The target was a phosphonate metabolism protein of the transferase hexapeptide repeat family, from Bacillota.

Target sequence: MKLTKEVTIGQDVVLKQTVFSIYNKVGAHSVIENSSFGKYSYCEPYGMIQNTIIHSFVDIARNVRIGATQHPLHRPTTHHITYRRRMYDVANSDDEEFFAQRRGRITEIGHDVWIGHGAIIEAGIQIGNGAVVGSGAVVTHDVPPYAIVAGVPAKILRFRFDREQIAQLLRIAWWDWDDAVFRSRIDDFSLDIDSFIRKYRKG

Starting nanobody, numbered sequentially along the chain: QLQLVESGGGLVQAGGSLRLSCTASGSTSQMGWFRQGPGKEREFVASINIINGYTYYVDSVKGRFTISRDNAKNTLYLQMNSLKSEDTAVYYCAAVGRYSYSGGFHWGKGTRVTVSS

The two are predicted to dock like this:
Amino acid sequence: MKLTKEVTIGQDVVLKQTVFSIYNKVGAHSVIENSSFGKYSYCEPYGMIQNTIIHSFVDIARNVRIGATQHPLHRPTTHHITYRRRMYDVANSDDEEFFAQRRGRITEIGHDVWIGHGAIIEAGIQIGNGAVVGSGAVVTHDVPPYAIVAGVPAKILRFRFDREQIAQLLRIAWWDWDDAVFRSRIDDFSLDIDSFIRKYRKG
Amino acid sequence: QLQLVESGGGLVQAGGSLRLSCTASGSTSQMGWFRQGPGKEREFVASINIINGYTYYVDSVKGRFTISRDNAKNTLYLQMNSLKSEDTAVYYCAAVGRYSYSGGFHWGKGTRVTVSS
């Protein structure tokens, strides 16, 4: 498979109100709603993603759920009949205030994030640049940049790099390089981290 | 705290037009307009999704009202054309803050629109 500047869509994908950048892939049988993909970001098959900003260079494995929607805990019932009113013929219109708020509760996946197979990320969560979400993790709180989290509920296991290395990578922000520059520097992404930082650090 | 400041309300003859504005003090993910007529509950009018620009309208205003946003000025607009007496209400700007934990709406103080016969 060769990706292009136009999104590659697998078999039986459902897309609603979703925008793409260059070199994106949506794996077969995925459902994506009200979301955006930065450059070089993809998901493998069987994803279900809602109300999510996915930044650049994001790897999303199979069977990942992002932006798992919530039911109203403070109403007398949590049943969706109170906001999907037309479905049950109890009103001529749905609760659009509820849906507008749901759409606005954005989950944000930072640059250079890897989300493992079968992970669940709750709505409204921010996953920091460079973070890793372990397979099967249930993420219920924000994840700091470059943290590795796992478990149910997910907890920080460790960080990919030390504090100073992380600070330098965030300043370099290589994911913001224009495409021609990034491509010209591709071999440098195989360097050890200290060599990479030494070559590109600012100040 | 996210702050919303509306303007543009006033008195207008039926069939006329008004343009409402709402400026937000910070980043938003969803913005919209609601209205409350005399003796009525607040109702949804229109909203716009900041991610993709998709718009939503209550049926009674489709074809007459247009919601739009100037991202550079962080300002939401509601162009109201072919106004009817039924459109008389206090119009409220609402927004979800992009980084809000609650995900709930923040509300403006409202701007009054009166449509005379």
């Amino acid at each position: 498979m060769k990706l292009t500047k136009e999104v590659t869509i697998g078999q039986d994908v459902v897309l609603k109100q979703t925008v793409f950048s260059i070199y994106n892939k949506v794996g077969a049988h995925s459902v994506i709603e009200n979301s955006s993909f930065g450059k070089y970001s993809y998901c493998e098959p069987y994803g279900m993603i809602q109300n999510t900003i996915i930044h650049s260079f994001v790897d999303i494995a199979r069977n990942v759920r992002i932006g798992a929607t919530q039911h109203p805990l403070h109403r007398p019932t949590t049943h969706h009949i109170t906001y999907r009113r037309r479905m049950y013929d109890v009103a001529n219109s749905d609760d659009e205030e509820f849906f507008a708020q749901r759409r606005g509760r954005i989950t944000e996946i930072g640059h250079d994030v890897w989300i493992g197979h079968g992970a669940i990320i709750e709505a409204g969560i921010q996953i920091g640049n460079g973070a890793v979400v372990g397979s099967g993790a249930v993420v219920t709180h924000d994840v700091p940049p470059y943290a590795i989290v796992a478990g149910v509920p997910a907890k920080i296991l460790r960080f990919r790099f030390d504090r100073e290395q992380i600070a330098q990578l965030l300043r370099i922000a290589w994911w913001d390089w224009d495409d021609a520059v990034f491509r010209s520097r591709i071999d440098d992404f195989s360097l050890d981290i200290d060599s990479f930082i030494r070559k590109y650090r600012k100040g | 705290q996210l702050q919303l400041v509306e303007s543009g309300g006033g008195l207008v003859q039926a069939g006329g037009s008004l343009r409402l504005s709402c400026t937000a003090s910070g980043s938003t993910s969803q913005m919209g307009w609601f209205r409350q007529g005399p003796g009525k509950e607040r109702e949804f009018v229109a909203s716009i999704n900041i991610i993709n620009g998709y718009t939503y309208y209550v049926d009674s205003v489709k074809g007459r009202f247009t919601i739009s946003r100037d991202n550079a000025k962080n300002t939401l607009y509601l162009q109201m054309n072919s106004l009817k007496s039924e459109d008389t209400a206090v119009y409220y700007c609402a927004a979800v803050g992009r980084y809000s934990y609650s995900g709930g709406f923040h509300w403006g103080k409202g701007t009054r629109v009166t449509v005379s016969s």

All structures and changes in binding were computed predictions, not measurements.

With Y101→R in trial 1, the starting design was predicted to be outperformed as a binder. The tyrosine had only grazed the target's loop residues R105 and D142. Arginine made a backbone hydrogen bond to R105, and its long, positive side chain formed a salt bridge with D142. This variant became the template, the best design so far and the basis for further substitutions.

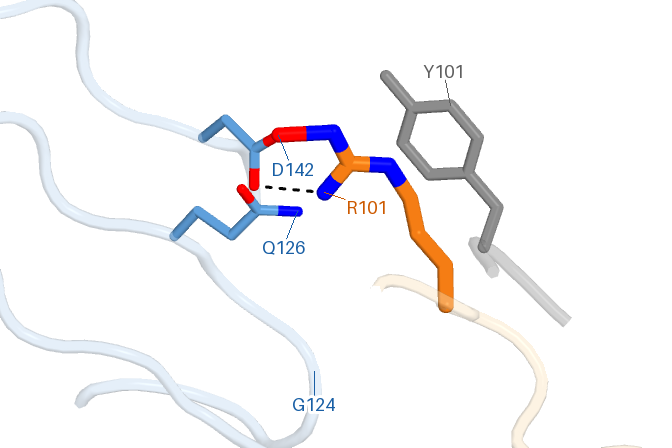
Y101→R beside target G124, Q126 and D142, with the old side chain gray, the new one orange and target residues blue. Here and below, any dashes link polar atoms that lie close in one sampled model; some don't hold up in repeat predictions, and the text doesn't count them.

Owing to I51→F/V96→I in trial 2, the modelled complex strengthened. Phenylalanine kept the packing against target I53 and I106 and extended it to N34 and S35. I96 lay against target Q101 and G104, where valine had met only G104. Both larger side chains plausibly filled space, though neither could be credited alone. The pair was carried forward.

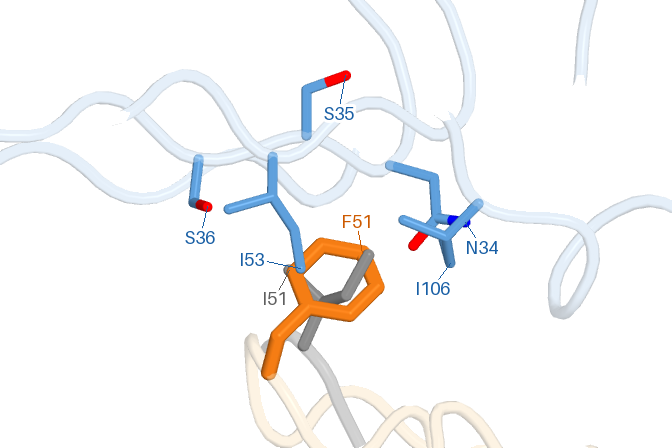
I51→F among target N34, S35, S36, I53 and I106.

In trial 3, the predicted outcome of Y54→N was a less stable complex. Tyrosine had rested on target Q17; asparagine did too, adding a hydrogen bond to its backbone. However, binder Q30 lost its bond to the backbone of target A100. A broad ring may have served better here than an added polar contact, and Y54 stayed.

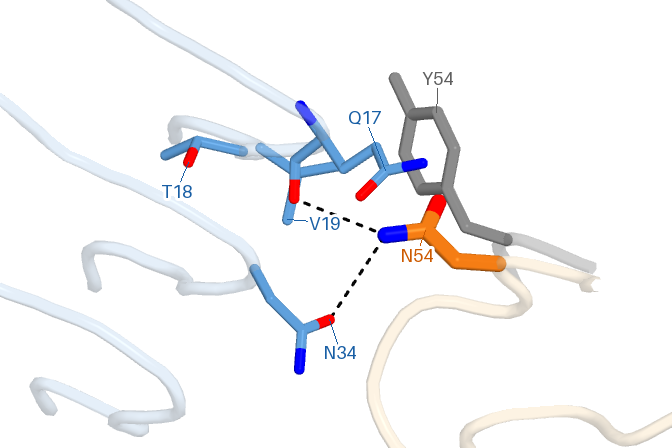
Y54→N near target Q17, T18, V19 and N34.

Computationally, the binder carrying N52→S/Y54→H in trial 4 bound far less favorably than the template. N52 had hydrogen-bonded to target N34 and the Q17 backbone while touching V19. The shorter serine merely lay against Q17, as did both the old and new rings at position 54. The lost bonds were a likely cause, although histidine may have contributed. Neither substitution was kept.

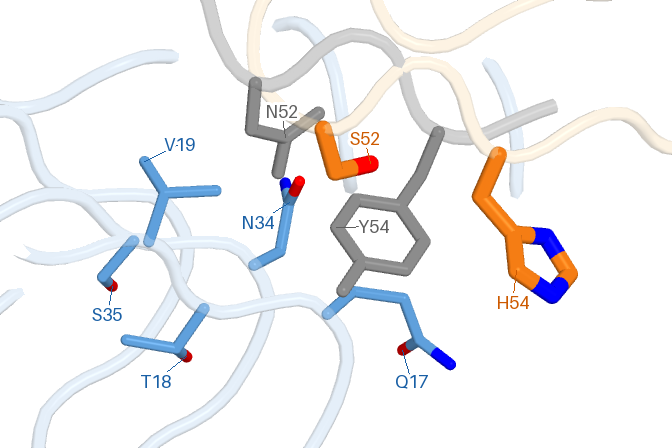
N52→S/Y54→H beside target Q17, V19 and N34.

With F51→E in trial 5, the template remained by far the better predicted binder. Phenylalanine had covered target N34, S35, I53 and I106, whereas glutamate reached only I53. A carboxylate is costly to pull out of water, and these isoleucines probably offered it little in return.

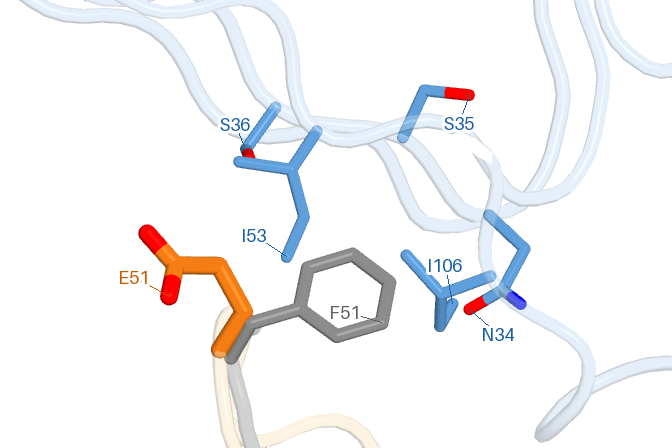
F51→E facing target N34, S35, I53 and I106.

Owing to F105→H in trial 6, the computed complex weakened greatly, and the template stood. Phenylalanine had lain on A100 and Q101 of a target helix; the smaller, more polar histidine retained only Q101. The salt bridge from binder R42 to target E97 also disappeared, suggesting a wider loosening along the helix.

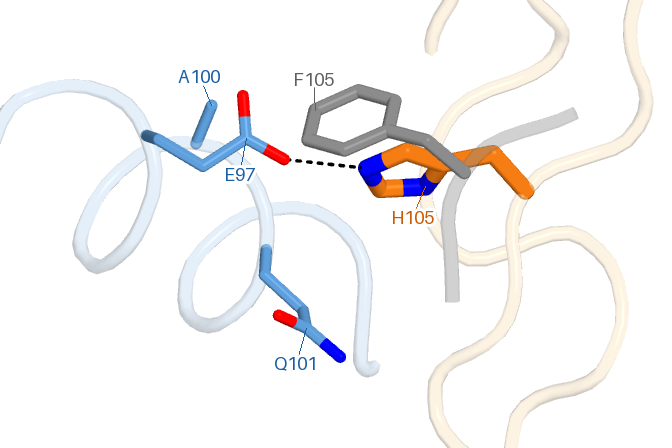
F105→H against target E97, A100 and Q101.

The outcome of F105→L in trial 7 was a predicted destabilization. Leucine touched target E97 and Q101 instead of A100 and Q101, and binder F44 also lost contact with A100. Hydrophobicity alone apparently could not replace the flat ring, so phenylalanine remained.

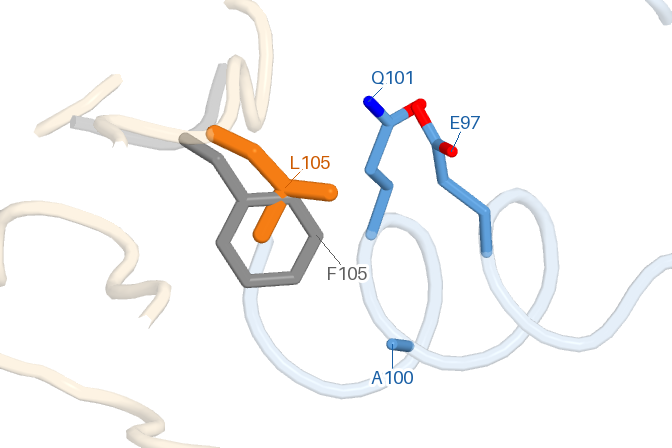
F105→L beside target E97, A100 and Q101.

In trial 8, the binder carrying F105→N was computed to bind much less well than the template. Asparagine gave up the ring's packing and only brushed target E97 and Q101, and it was discarded. Both polar replacements had fared worse than leucine, suggesting that this position needed a large nonpolar surface despite its polar neighbors.

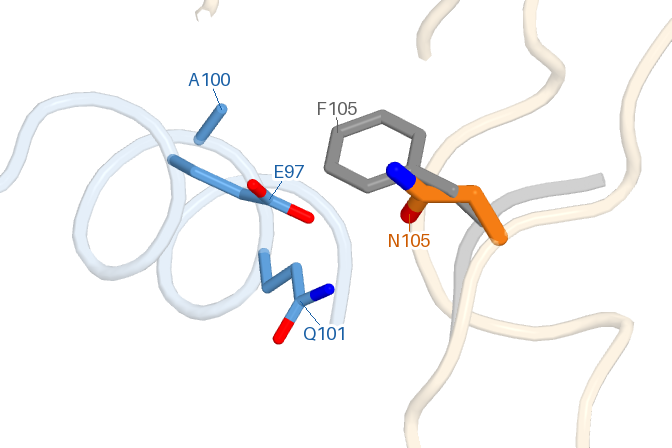
F105→N near target E97, A100 and Q101.

When F51→W/Y99→K was applied in trial 9, the template was still the better predicted binder. Tryptophan kept the phenylalanine's contacts and added target S36, but lysine scarcely reached target Q126, on which Y99 had rested. Either that loss or the bulk of tryptophan could have been responsible.

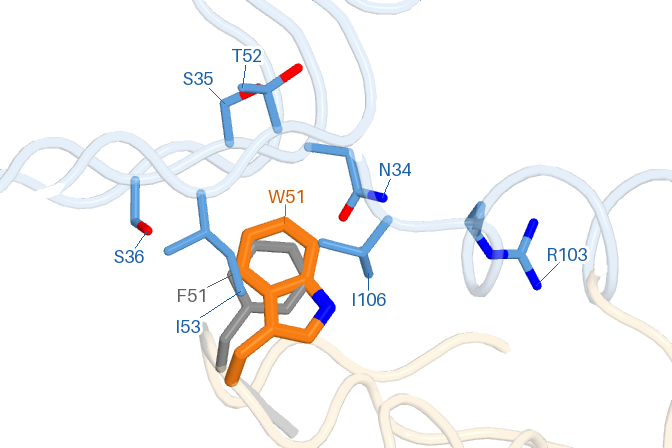
F51→W among target N34, S35, S36, I53 and I106.

Owing to Q30→L in trial 10, the modelled complex grew stronger. Glutamine had touched target A100 and G104 and hydrogen-bonded to the A100 backbone. Leucine gave up that bond but packed across A100, R103 and G104. Alanine and glycine leave an open patch on a helix, which probably suited a nonpolar side chain. L30 joined the template.

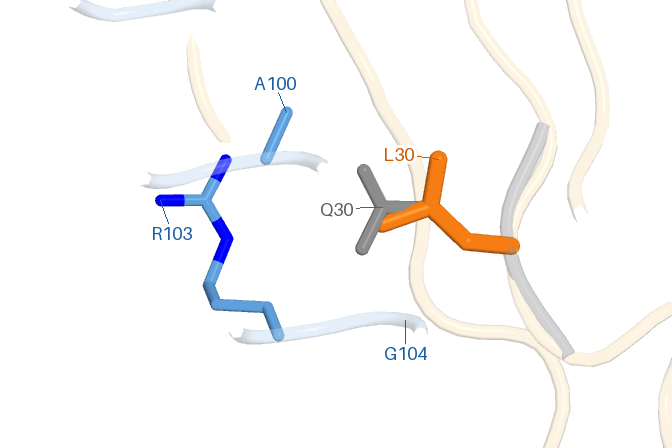
Q30→L against target A100, R103 and G104.

In trial 11, the predicted outcome of L30→E/R101→Y was a large loss of stability. Glutamate traded the leucine's packing for a salt bridge with target R103. Tyrosine lost the backbone bond to target R105 and found no lasting contact. Each substitution removed a residue that had helped on its own, so both probably contributed, and both were dropped.

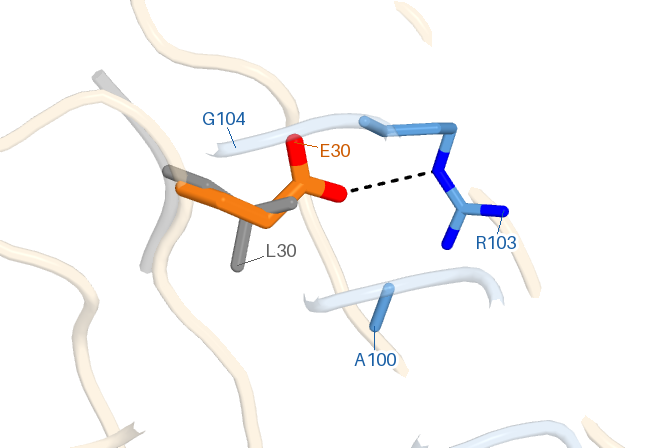
L30→E beside target A100, R103 and G104.

Computationally, the binder carrying S29→N/I96→V in trial 12 bound less favorably than the template. Asparagine preserved the serine's bond to the target G104 backbone and its contact with I106, and added packing on G104. Valine no longer reached target Q101, and binder L30 slipped off target A100. Thinner packing on the helix may have explained the result, and the pair was set aside.

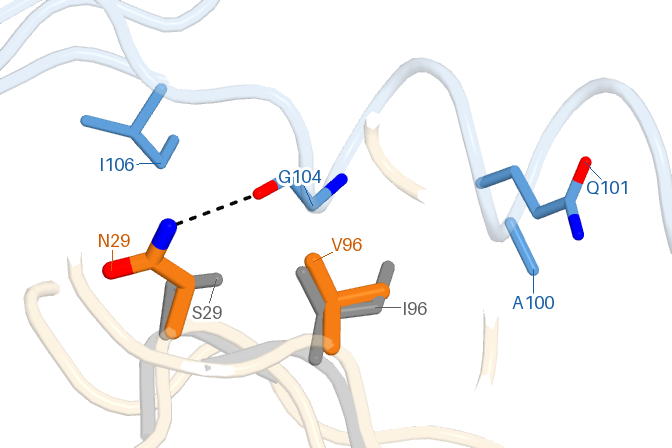
S29→N/I96→V near target A100, Q101, G104 and I106.

With Y54→R in trial 13, the template was expected to remain the better binder. Arginine lay on target Q17 as tyrosine had, while binder F51 lost touch with target S36. These small differences explained little, though the result again favored tyrosine.

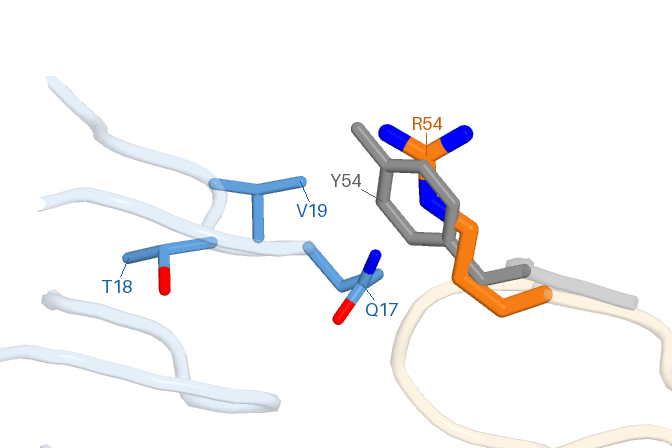
Y54→R beside target Q17, T18 and V19.

Owing to R98→K/R101→L in trial 14, the predicted complex weakened sharply, and both arginines stayed. Lysine still formed the salt bridge with target E108, and leucine still made the backbone bond to target R105. The contacts therefore did not explain the loss or show which substitution mattered.

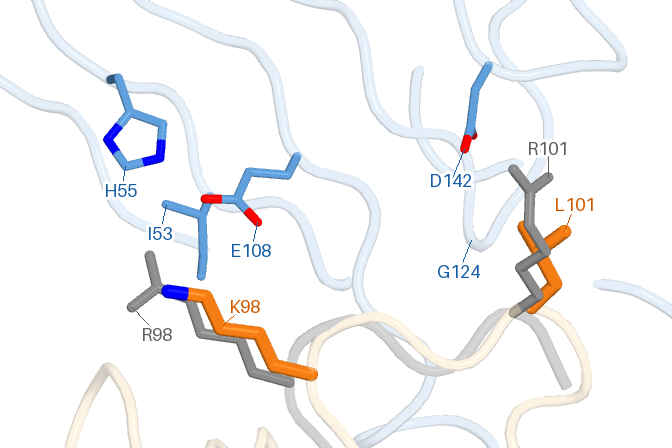
R98→K/R101→L among target I53, H55, E108, G124 and D142.

The computed outcome of N52→F/S102→T in trial 15 was a less stable complex. Phenylalanine abandoned the asparagine's hydrogen bonds and lay on target N34, S35, S36, I53 and I106, while binder F51 lost N34 and S35. The adjacent rings seemed to compete for one patch. Threonine gained a backbone bond to target Q101, which serine had only skimmed, but the pair was not adopted.

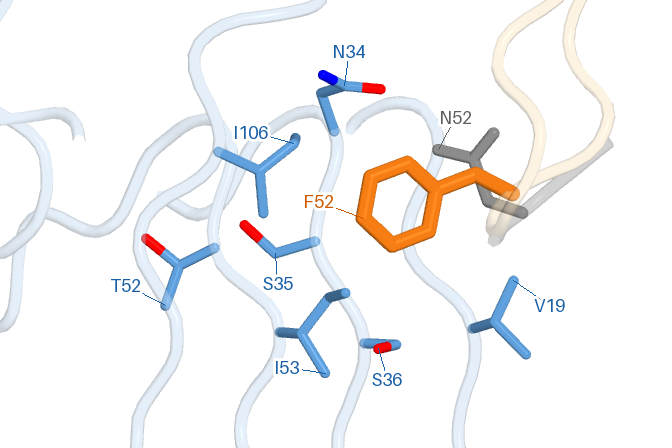
N52→F near target V19, N34, S35, S36, I53 and I106.

In trial 16, the binder carrying Y56→W was predicted to bind comparably to the template. Tryptophan kept the tyrosine's contact with target R103 and also reached Q17, while binder N49 lost its hydrogen bond to target N34. Gain and loss may have cancelled, and Y56 was retained.

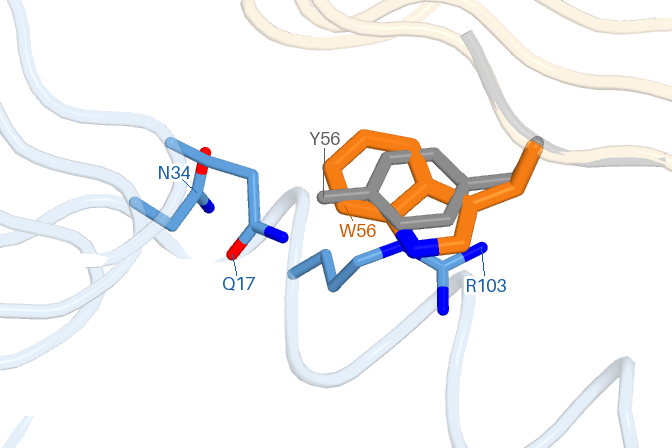
Y56→W beside target Q17, N34 and R103.

With S29→R in trial 17, the template was much the better binder in the prediction. Arginine still touched target I106 and gained a salt bridge with E108, but lost the serine's bond to the G104 backbone. Binder L30 and F51 also lost some packing, suggesting that the long side chain disturbed a close fit.

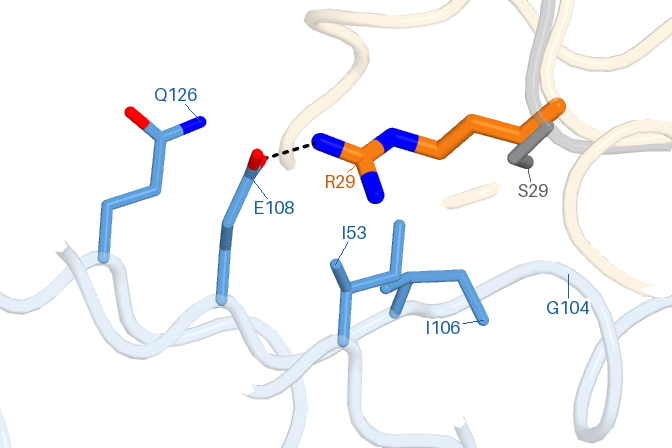
S29→R among target G104, I106 and E108.

The best design overall was the template from trial 10. It carried Q30→L/I51→F/V96→I/Y101→R and was predicted to bind far better than the starting nanobody, with a confidently modelled interface.

Final sequence: QLQLVESGGGLVQAGGSLRLSCTASGSTSLMGWFRQGPGKEREFVASINIFNGYTYYVDSVKGRFTISRDNAKNTLYLQMNSLKSEDTAVYYCAAIGRYSRSGGFHWGKGTRVTVSS

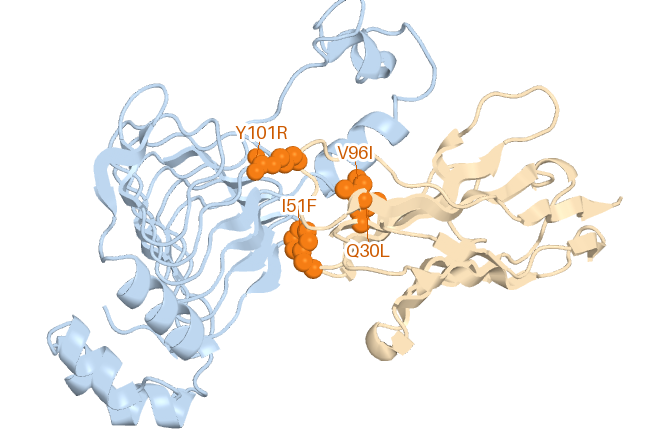
The final complex, with the target pale blue, the binder pale orange and the side chains that differ from the start as orange spheres.

The predictions favored nonpolar cover on two parts of the target. Along the helix from E97 to G104, they preferred leucine at binder position 30 and phenylalanine at 105. Over the patch around target I53 and I106, they preferred phenylalanine at binder 51, whose gain was shared with isoleucine at 96 on the helix.

Around this core, the favored binder used S29 and N52 as compact hydrogen-bonding partners for the target backbone. Its Y54 and Y99 rested on target Q17 and Q126, and position 56 accepted tyrosine or tryptophan. Binder R42 and R98 paired with target E97 and E108. Arginine was also preferred at binder 101, although its bridge to target D142 did not persist in the final model.

The predictions argued against a negative charge at binder 51, smaller or polar residues at 105, arginine at 29, and asparagine or arginine at 54. Paired substitutions also cautioned against glutamate at 30 and against replacing N52 or the R98 and R101 pair. A new salt bridge or hydrogen bond was generally a poor trade when existing packing was lost with it.